# Side-chain replacements in a nanobody against a G39P domain protein

The target was the replicative helicase inhibitor G39P N-terminal domain-containing protein from Erysipelotrichaceae.

Target sequence: MTKEETRDVLRVIRASYPHSFNKMSVDDKKDLLAVWSDMFVNDDPMLVMTAVKSYIRSNPSQFAPSVGQIVDLMSKLSNPNTIDADTAWNIVYKALSNSGYQAKEEFAKLPPEVQAGVGSPDQLRTWALMDVSEVQTVVMSMFKKGYSTRIKEKREFDKLPDNAKNLISGLTDSKKLTNG

Starting nanobody, numbered sequentially rather than by an antibody scheme: QVQLQESGGGLVQAGGSLTLSCAVSGLISSVKIMGWFRQAPGKEREFVAAILISFGNTYYTDSVKGRFTISRDNAKNTVFLQMNSLKPEDTAVYYCAAEVTPGRGDLPDPDEFDYWGQGTQVTVSS

Backbone model:
């Protein structure tokens, strides 16, 4: 967002939470503008404003939203098609009916994030050969926990500013370049 | 420590039907897969049908799909092979088999099955 777009966002927040802003000096307002402008420099102003309005409408708090709260809402709004852990497990459980001898084919049909949660076709075969009661208790619990952790870690990475994402990606790629 | 006993074989005319039974005893809880295999004279033992004990899913060789049905009676620890529309090519000794440590193959492999019955003869006349 530009500084002007950031001012528009902060004006909406201030109008909704006047007690959070009523004692700010001119220098305090400049610092707030600078921080929010920097934190959202590469973000779509319409997405940021939508997240702010969603917070105001849905949250009964008397406190203005933090940058972190808005970034979290932006992540949720940007990824509406994220498969939750319960849905991911139902996809896996349905696949288990064929995974005794067709585990390769069933694994290949899974969405990529669900594939990552399962790990391999051999894992589907192993679960298909276990007791249904153990699968529906122990395996389901472990899968949902690991899947939720993986999705949370991806969401935390996606919340990083683009410059931080590029820095982290460059460090990963430099390991590959040193081999070649 | 799993014992398997086949029954229900015999002579039947082409187009007829026959039901094979496999009584399972011993350490039944260790069994993961039950299967039927057959061996015609001068040929290798071939897969016919399999059932996974826990999820109950079934698998068939192509030549018997739609004609044969594998099923299980949980109360009697018995596995069945319903054979319909029998052909002379189905003539073989039929074996019941149990697998306790499943292999990684895409198809049931007789070398991976741990326990075998003695076999029952099925003869389909023209």
């Amino acid at each position: 967002m530009t500084k002007e777009e950031t001012r528009d966002v902060l004006r909406v927040i201030r109008a909704s939470y006047p007690h959070s802003f009523n004692k700010m000096s001119v220098d305090d307002k400049k610092d707030l503008l600078a921080v929010w402008s920097d934190m959202f420099v590469n973000d779509d102003p319409m997405l940021v404003m939508t997240a702010v309005k969603s917070y105001i409408r849905s949250n009964p708090s008397q406190f203005a939203p933090s940058v972190g709260q808005i970034v979290d809402l932006m992540s949720k709004l940007s990824n509406p098609n994220t498969i939750d852990a319960d849905t991911a497990w139902n996809i896996v459980y349905k696949a288990l009916s064929n995974s005794g001898y067709q585990a390769k084919e069933e694994f290949a049909k899974l969405p990529p994030e669900v594939q990552a949660g399962v790990g391999s076709p051999d894992q589907l075969r192993t679960w298909a050969l276990m007791d249904v009661s153990e699968v529906q208790t122990v395996v389901m619990s472990m899968f949902k926990k690991g899947y939720s952790t993986r999705i949370k870690e991806k969401r935390e990475f996606d919340k990083l500013p683009d410059n931080a994402k590029n820095l982290i990606s460059g460090l990963t790629d430099s390991k590959k370049l040193t081999n070649g | 420590q799993v014992q398997l006993q086949e029954s229900g074989g015999g002579l039947v005319q082409a187009g007829g039907s026959l039901t094979l039974s496999c009584a399972v005893s011993g350490l039944i809880s260790s069994v993961k897969i039950m299967g039927w295999f057959r061996q015609a004279p001068g040929k290798e033992r071939e897969f016919v049908a399999a059932i996974l004990i826990s999820f109950g899913n079934t698998y068939y060789t192509d030549s018997v799909k739609g004609r044969f049905t594998i099923s299980r009676d949980n109360a009697k620890n018995t596995v069945f092979l319903q054979m319909n529309s029998l052909k002379p090519e189905d003539t073989a000794v039929y074996y019941c088999a149990a697998e306790v440590t499943p292999g990684r193959g895409d198809l049931p492999d007789p070398d991976e099955f741990d326990y075998w019955g003695q076999g029952t003869q099925v003869t389909v006349s023209s």

All structures and changes in binding were computed, not measured.

## L52P/D106G

The L52P/D106G variant scored below the starting design. In the nanobody's CDR2, L52 had rested against target A128 and L129, while D106 in CDR3 had grazed target Y101 and K104. The variant could not be placed reliably. Proline may have distorted CDR2, but the effects of the two replacements were not separated.

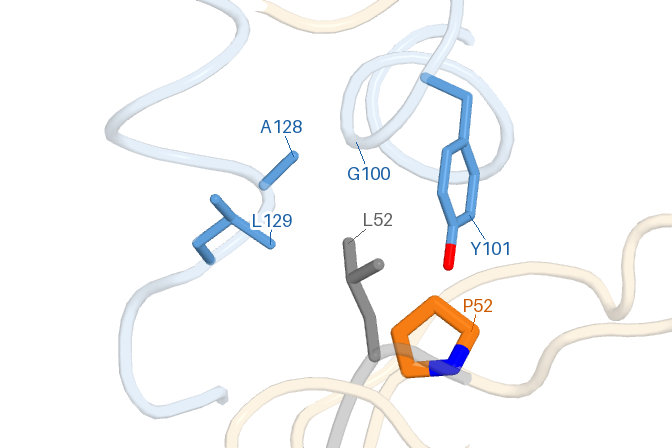
L52P beside target G100, Y101, A128 and L129, with the old side chain gray, the new one orange and target residues blue. Only one of the repeated predictions is pictured each time, with dashes for its possible hydrogen bonds; the text counts only contacts that most of the models share.

## N57D/G103L

Together, N57D/G103L were predicted to be harmless, and the starting design remained the incumbent. Binder D57 still lay against target S97 but lacked asparagine's hydrogen bond to its backbone. Binder G103's backbone hydrogen bond to target R125 gave way to a glancing contact. Neither bond appeared indispensable.

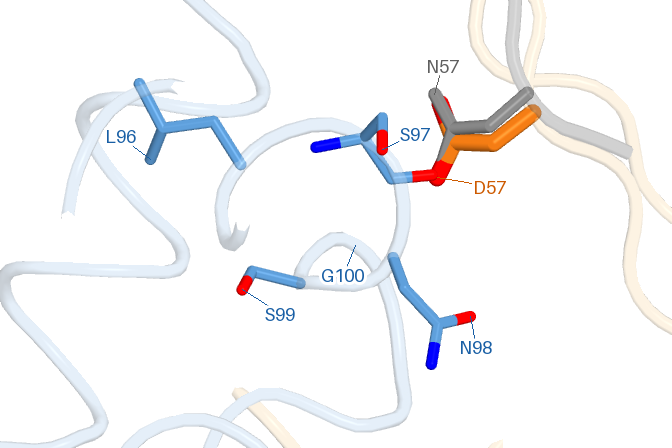
N57D with target L96 through G100.

## L52R/F55W

The modelled interaction got weaker with L52R/F55W. Binder F55 had occupied a hydrophobic patch formed by target Y93, L96, A128, V132 and V135, with binder L52 alongside. No dependable pose emerged; either a charge near nonpolar residues or a bulkier ring could have been responsible.

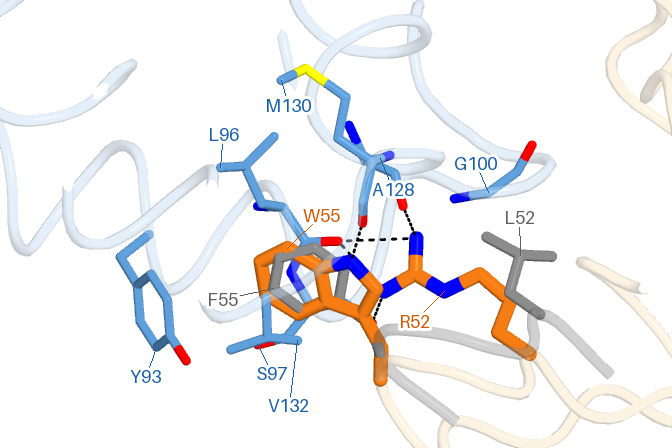
L52R/F55W among target Y93, L96, A128 and V132.

## G103Q

G103Q was predicted to diminish binding. The glycine's backbone had bonded to target R125, and the variant's placement was uncertain. A strict need for glycine seemed unlikely, since leucine had been tolerated here alongside N57D, so the contacts left this result unexplained.

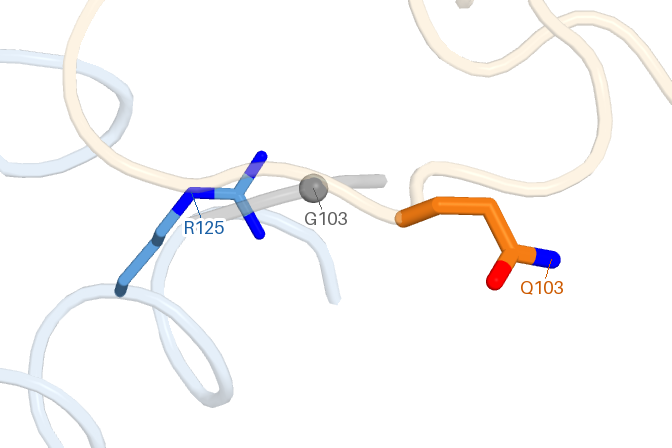
G103Q next to target R125.

## R104W

R104W scored about level with the incumbent and was not retained. The arginine's salt bridge to target D122 was exchanged for tryptophan packing against target D122 and R125, and binder N57 gained a hydrogen bond to the backbone of target L96. Either these contacts compensated or the salt bridge had contributed little.

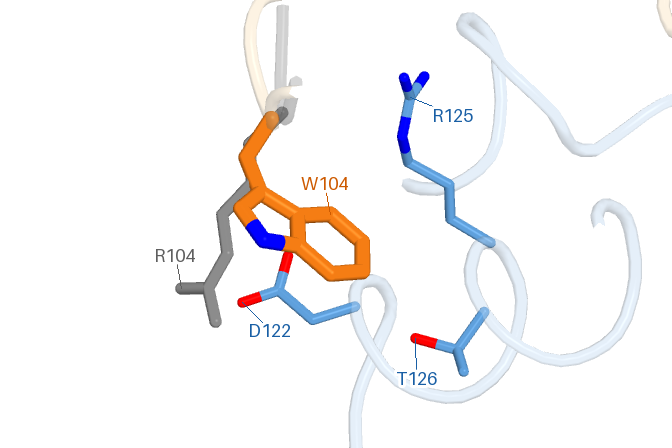
R104W with target D122, R125 and T126.

## N57L

N57L was predicted to be harmful. Leucine cannot reproduce the asparagine side chain's hydrogen bond to the backbone of target S97, and no reliable complex was obtained. Because aspartate had lost that bond without a net penalty in N57D/G103L, polarity may have mattered more than the particular bond.

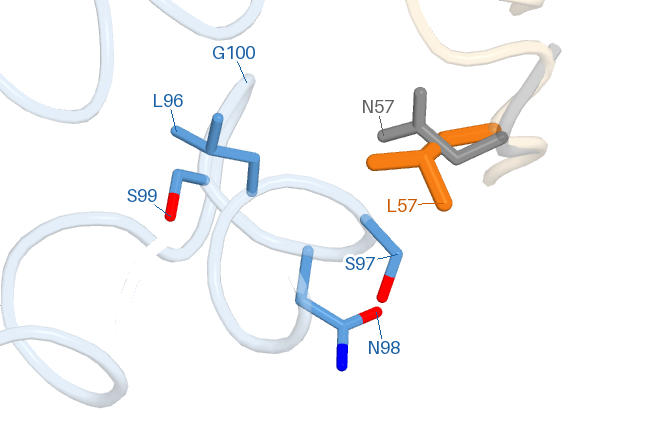
N57L overlaid on the earlier design's pose, near target L96 through G100.

## P102Y/D106W

P102Y/D106W weakened the modelled interaction. Binder P102 had leaned on target L129, whereas D106 had only brushed target Y101 and K104. Large aromatic groups might have crowded or reshaped CDR3, although the new arrangement was too uncertain to show this.

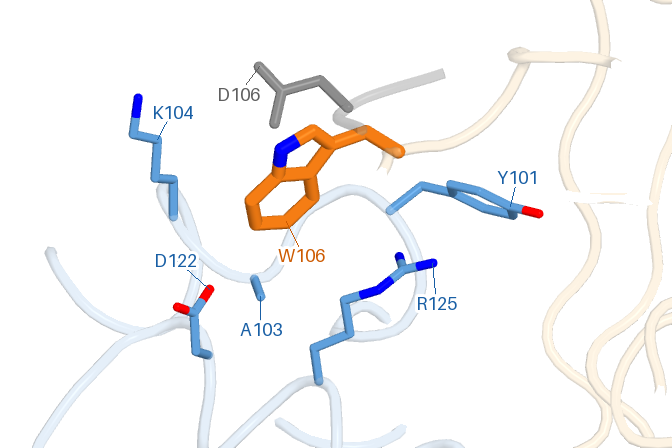
D106W superposed on the earlier design's pose, with target Y101, K104, D122 and R125.

## L52R/Y59F

L52R/Y59F scored below the incumbent. Binder Y59 had lain against target Y101 and hydrogen-bonded to the backbone of target N98 and G100. Phenylalanine lacks the hydroxyl for such bonds. However, the variant had no trustworthy pose, and L52R had already featured in an unfavorable pair, so the hydroxyl's importance remained unresolved.

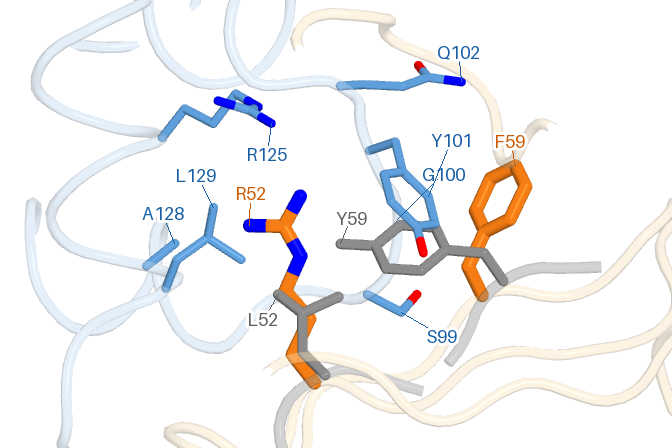
L52R/Y59F near target G100, Y101, A128 and L129.

## F55Y/L107R

Predicted binding diminished with F55Y/L107R, and the variant's position on the target was unclear. The replacements added a hydroxyl to a ring that had faced the target's hydrophobic patch, and a charge where binder L107 had skimmed target Y101. Burying an unpaired hydroxyl is costly, but either change could have caused the decline.

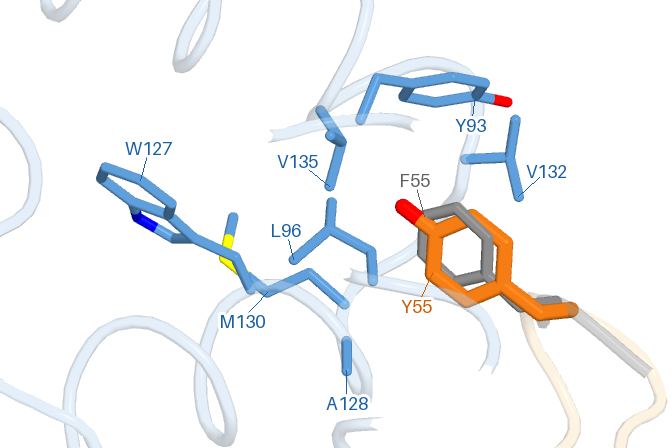
F55Y among target Y93, L96, A128, V132 and V135.

## S54H

With S54H, the modelled interaction became weaker. The binder's serine had hydrogen-bonded to the backbone of target M130 and V132. Histidine was plausibly too large for so close an approach, though its contacts could not be assigned with confidence.

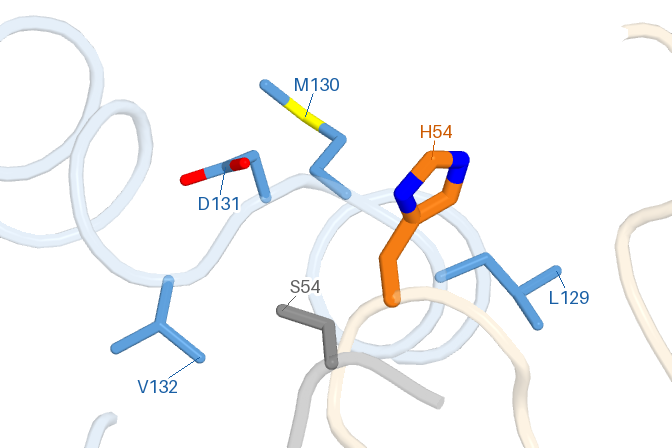
S54H beside target L129 through V132.

## N57K/L107A

N57K/L107A was predicted to boost binding greatly and became the incumbent. Binder K57 stayed against target S97 but hydrogen-bonded to target N98 instead of the S97 backbone, perhaps helped by lysine's longer reach. Binder A107, like the leucine, made only marginal contact with target Y101. Elsewhere, binder F55 lost contact with target V135, and binder Y59 lost its bond to the backbone of target G100. This variant alone could not apportion the gain between the replacements.

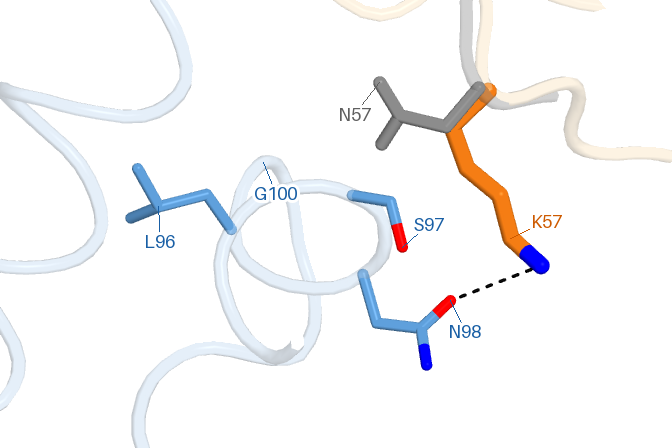
N57K with target L96, S97, N98 and G100.

## L52V

Adding L52V strengthened the modelled interaction, and the replacement was carried forward. In the incumbent, L52 had pressed against target G100, Y101 and L129; valine only lightly met target G100, A128 and L129. Binder S54 shifted its hydrogen bonding from the backbone of target M130 and V132 to that of A128. Binder D106 gained a salt bridge with target K104, while binder R104 lost its bridge to target D122. The smaller side chain may have let neighboring residues settle more favorably.

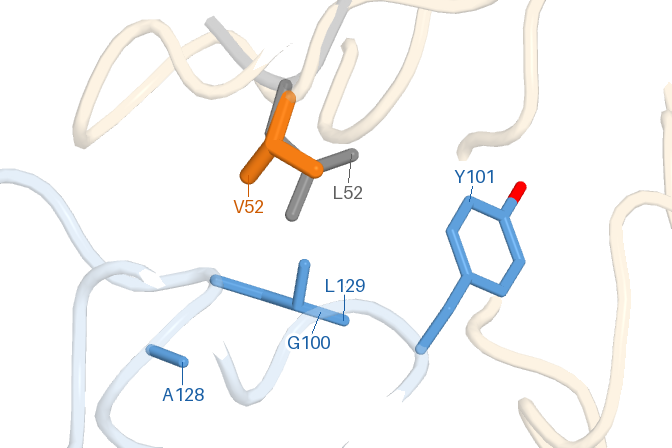
L52V beside target G100, Y101, A128 and L129.

## K57N

The reversion K57N scored far below the incumbent. The hydrogen bond to target N98 disappeared, as did packing of binder K32 and S54 against target L129 and of binder F55 against target S97. Several original contacts returned, including the asparagine's bond to the backbone of target S97, but did not compensate. Since V52 and A107 were unchanged, this comparison isolated a large contribution from lysine in that background.

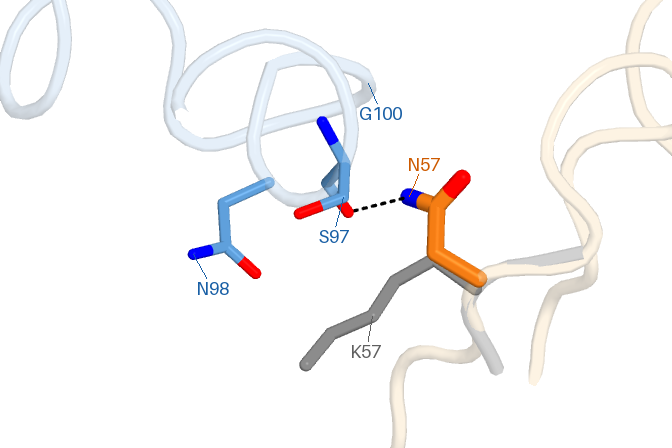
K57N with target S97, N98 and G100.

## I33W

I33W was predicted to be very harmful. In CDR1, binder I33 had nestled against target Y101 and L129. The tryptophan variant yielded no credible pose, suggesting that the space might not accommodate an indole ring.

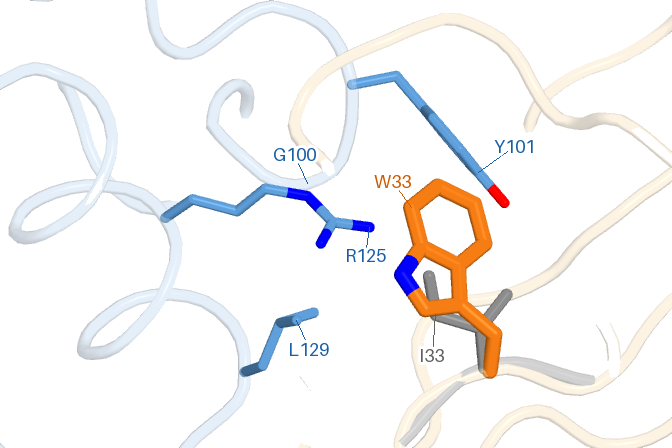
I33W overlaid on the earlier design's pose, with target G100, Y101, R125 and L129.

## F55I

F55I diminished predicted binding. Phenylalanine had contacted target Y93, L96, S97, A128 and V132, of which isoleucine retained only S97. Binder Y59 also lost its bond to the backbone of target N98. Hydrophobicity alone seemed insufficient: spanning this patch probably required the ring's reach and flat face.

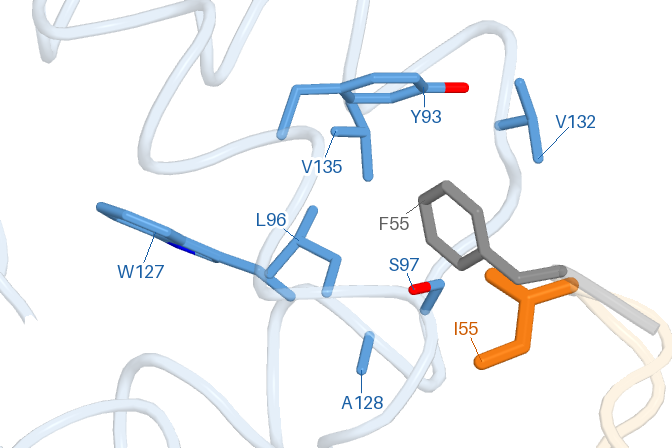
F55I among target Y93, L96, S97, A128 and V132.

## K32W

The modelled interaction got much weaker with K32W. Both lysine and tryptophan lay against target L129, but binder P102 lost its own contact with that residue. The indole may have displaced CDR3, although this change did not clearly account for so large a decline.

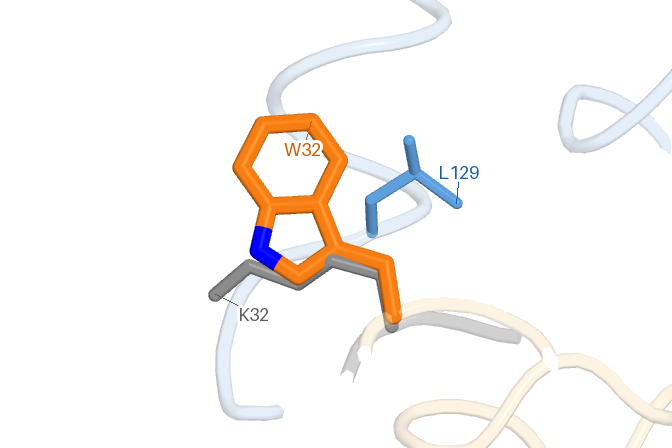
K32W next to target L129.

## The final design and the target's preferences

The best design carried L52V/N57K/L107A and scored far above the start, with moderate confidence in its predicted interface.

Final sequence: QVQLQESGGGLVQAGGSLTLSCAVSGLISSVKIMGWFRQAPGKEREFVAAIVISFGKTYYTDSVKGRFTISRDNAKNTVFLQMNSLKPEDTAVYYCAAEVTPGRGDAPDPDEFDYWGQGTQVTVSS

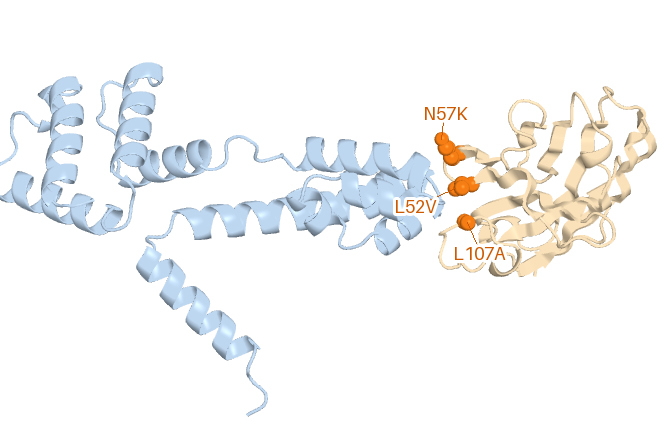
The final complex, with the target pale blue, the binder pale orange and side chains differing from the start as orange spheres.

The predictions favored an interface built largely on the binder's CDR2: phenylalanine at 55 across the hydrophobic patch around target L96 and A128, and lysine at 57 reaching target N98. They preferred compact valine to leucine at 52, and small, hydrogen-bonding serine to histidine at 54. Binder Y59 engaged target N98 and Y101, though it was never replaced alone.

Around this core, binder K32, I33 and P102 met target L129, while binder I33 and P108 met target Y101. Binder E99 and D106 supplied acidic partners for target R125 and K104, respectively, and the backbone of binder G103 bonded to target R125. Binder R104 appeared replaceable, and any separate benefit of A107 was unestablished.

The predictions argued against tryptophan at binder positions 32 and 33, histidine at 54, isoleucine at 55, leucine or a return to asparagine at 57, and glutamine at 103. Proline or arginine at 52 and larger aromatics at 55 were disfavored only as parts of pairs. Overall, they favored side chains sized to their sites over added aromatic bulk.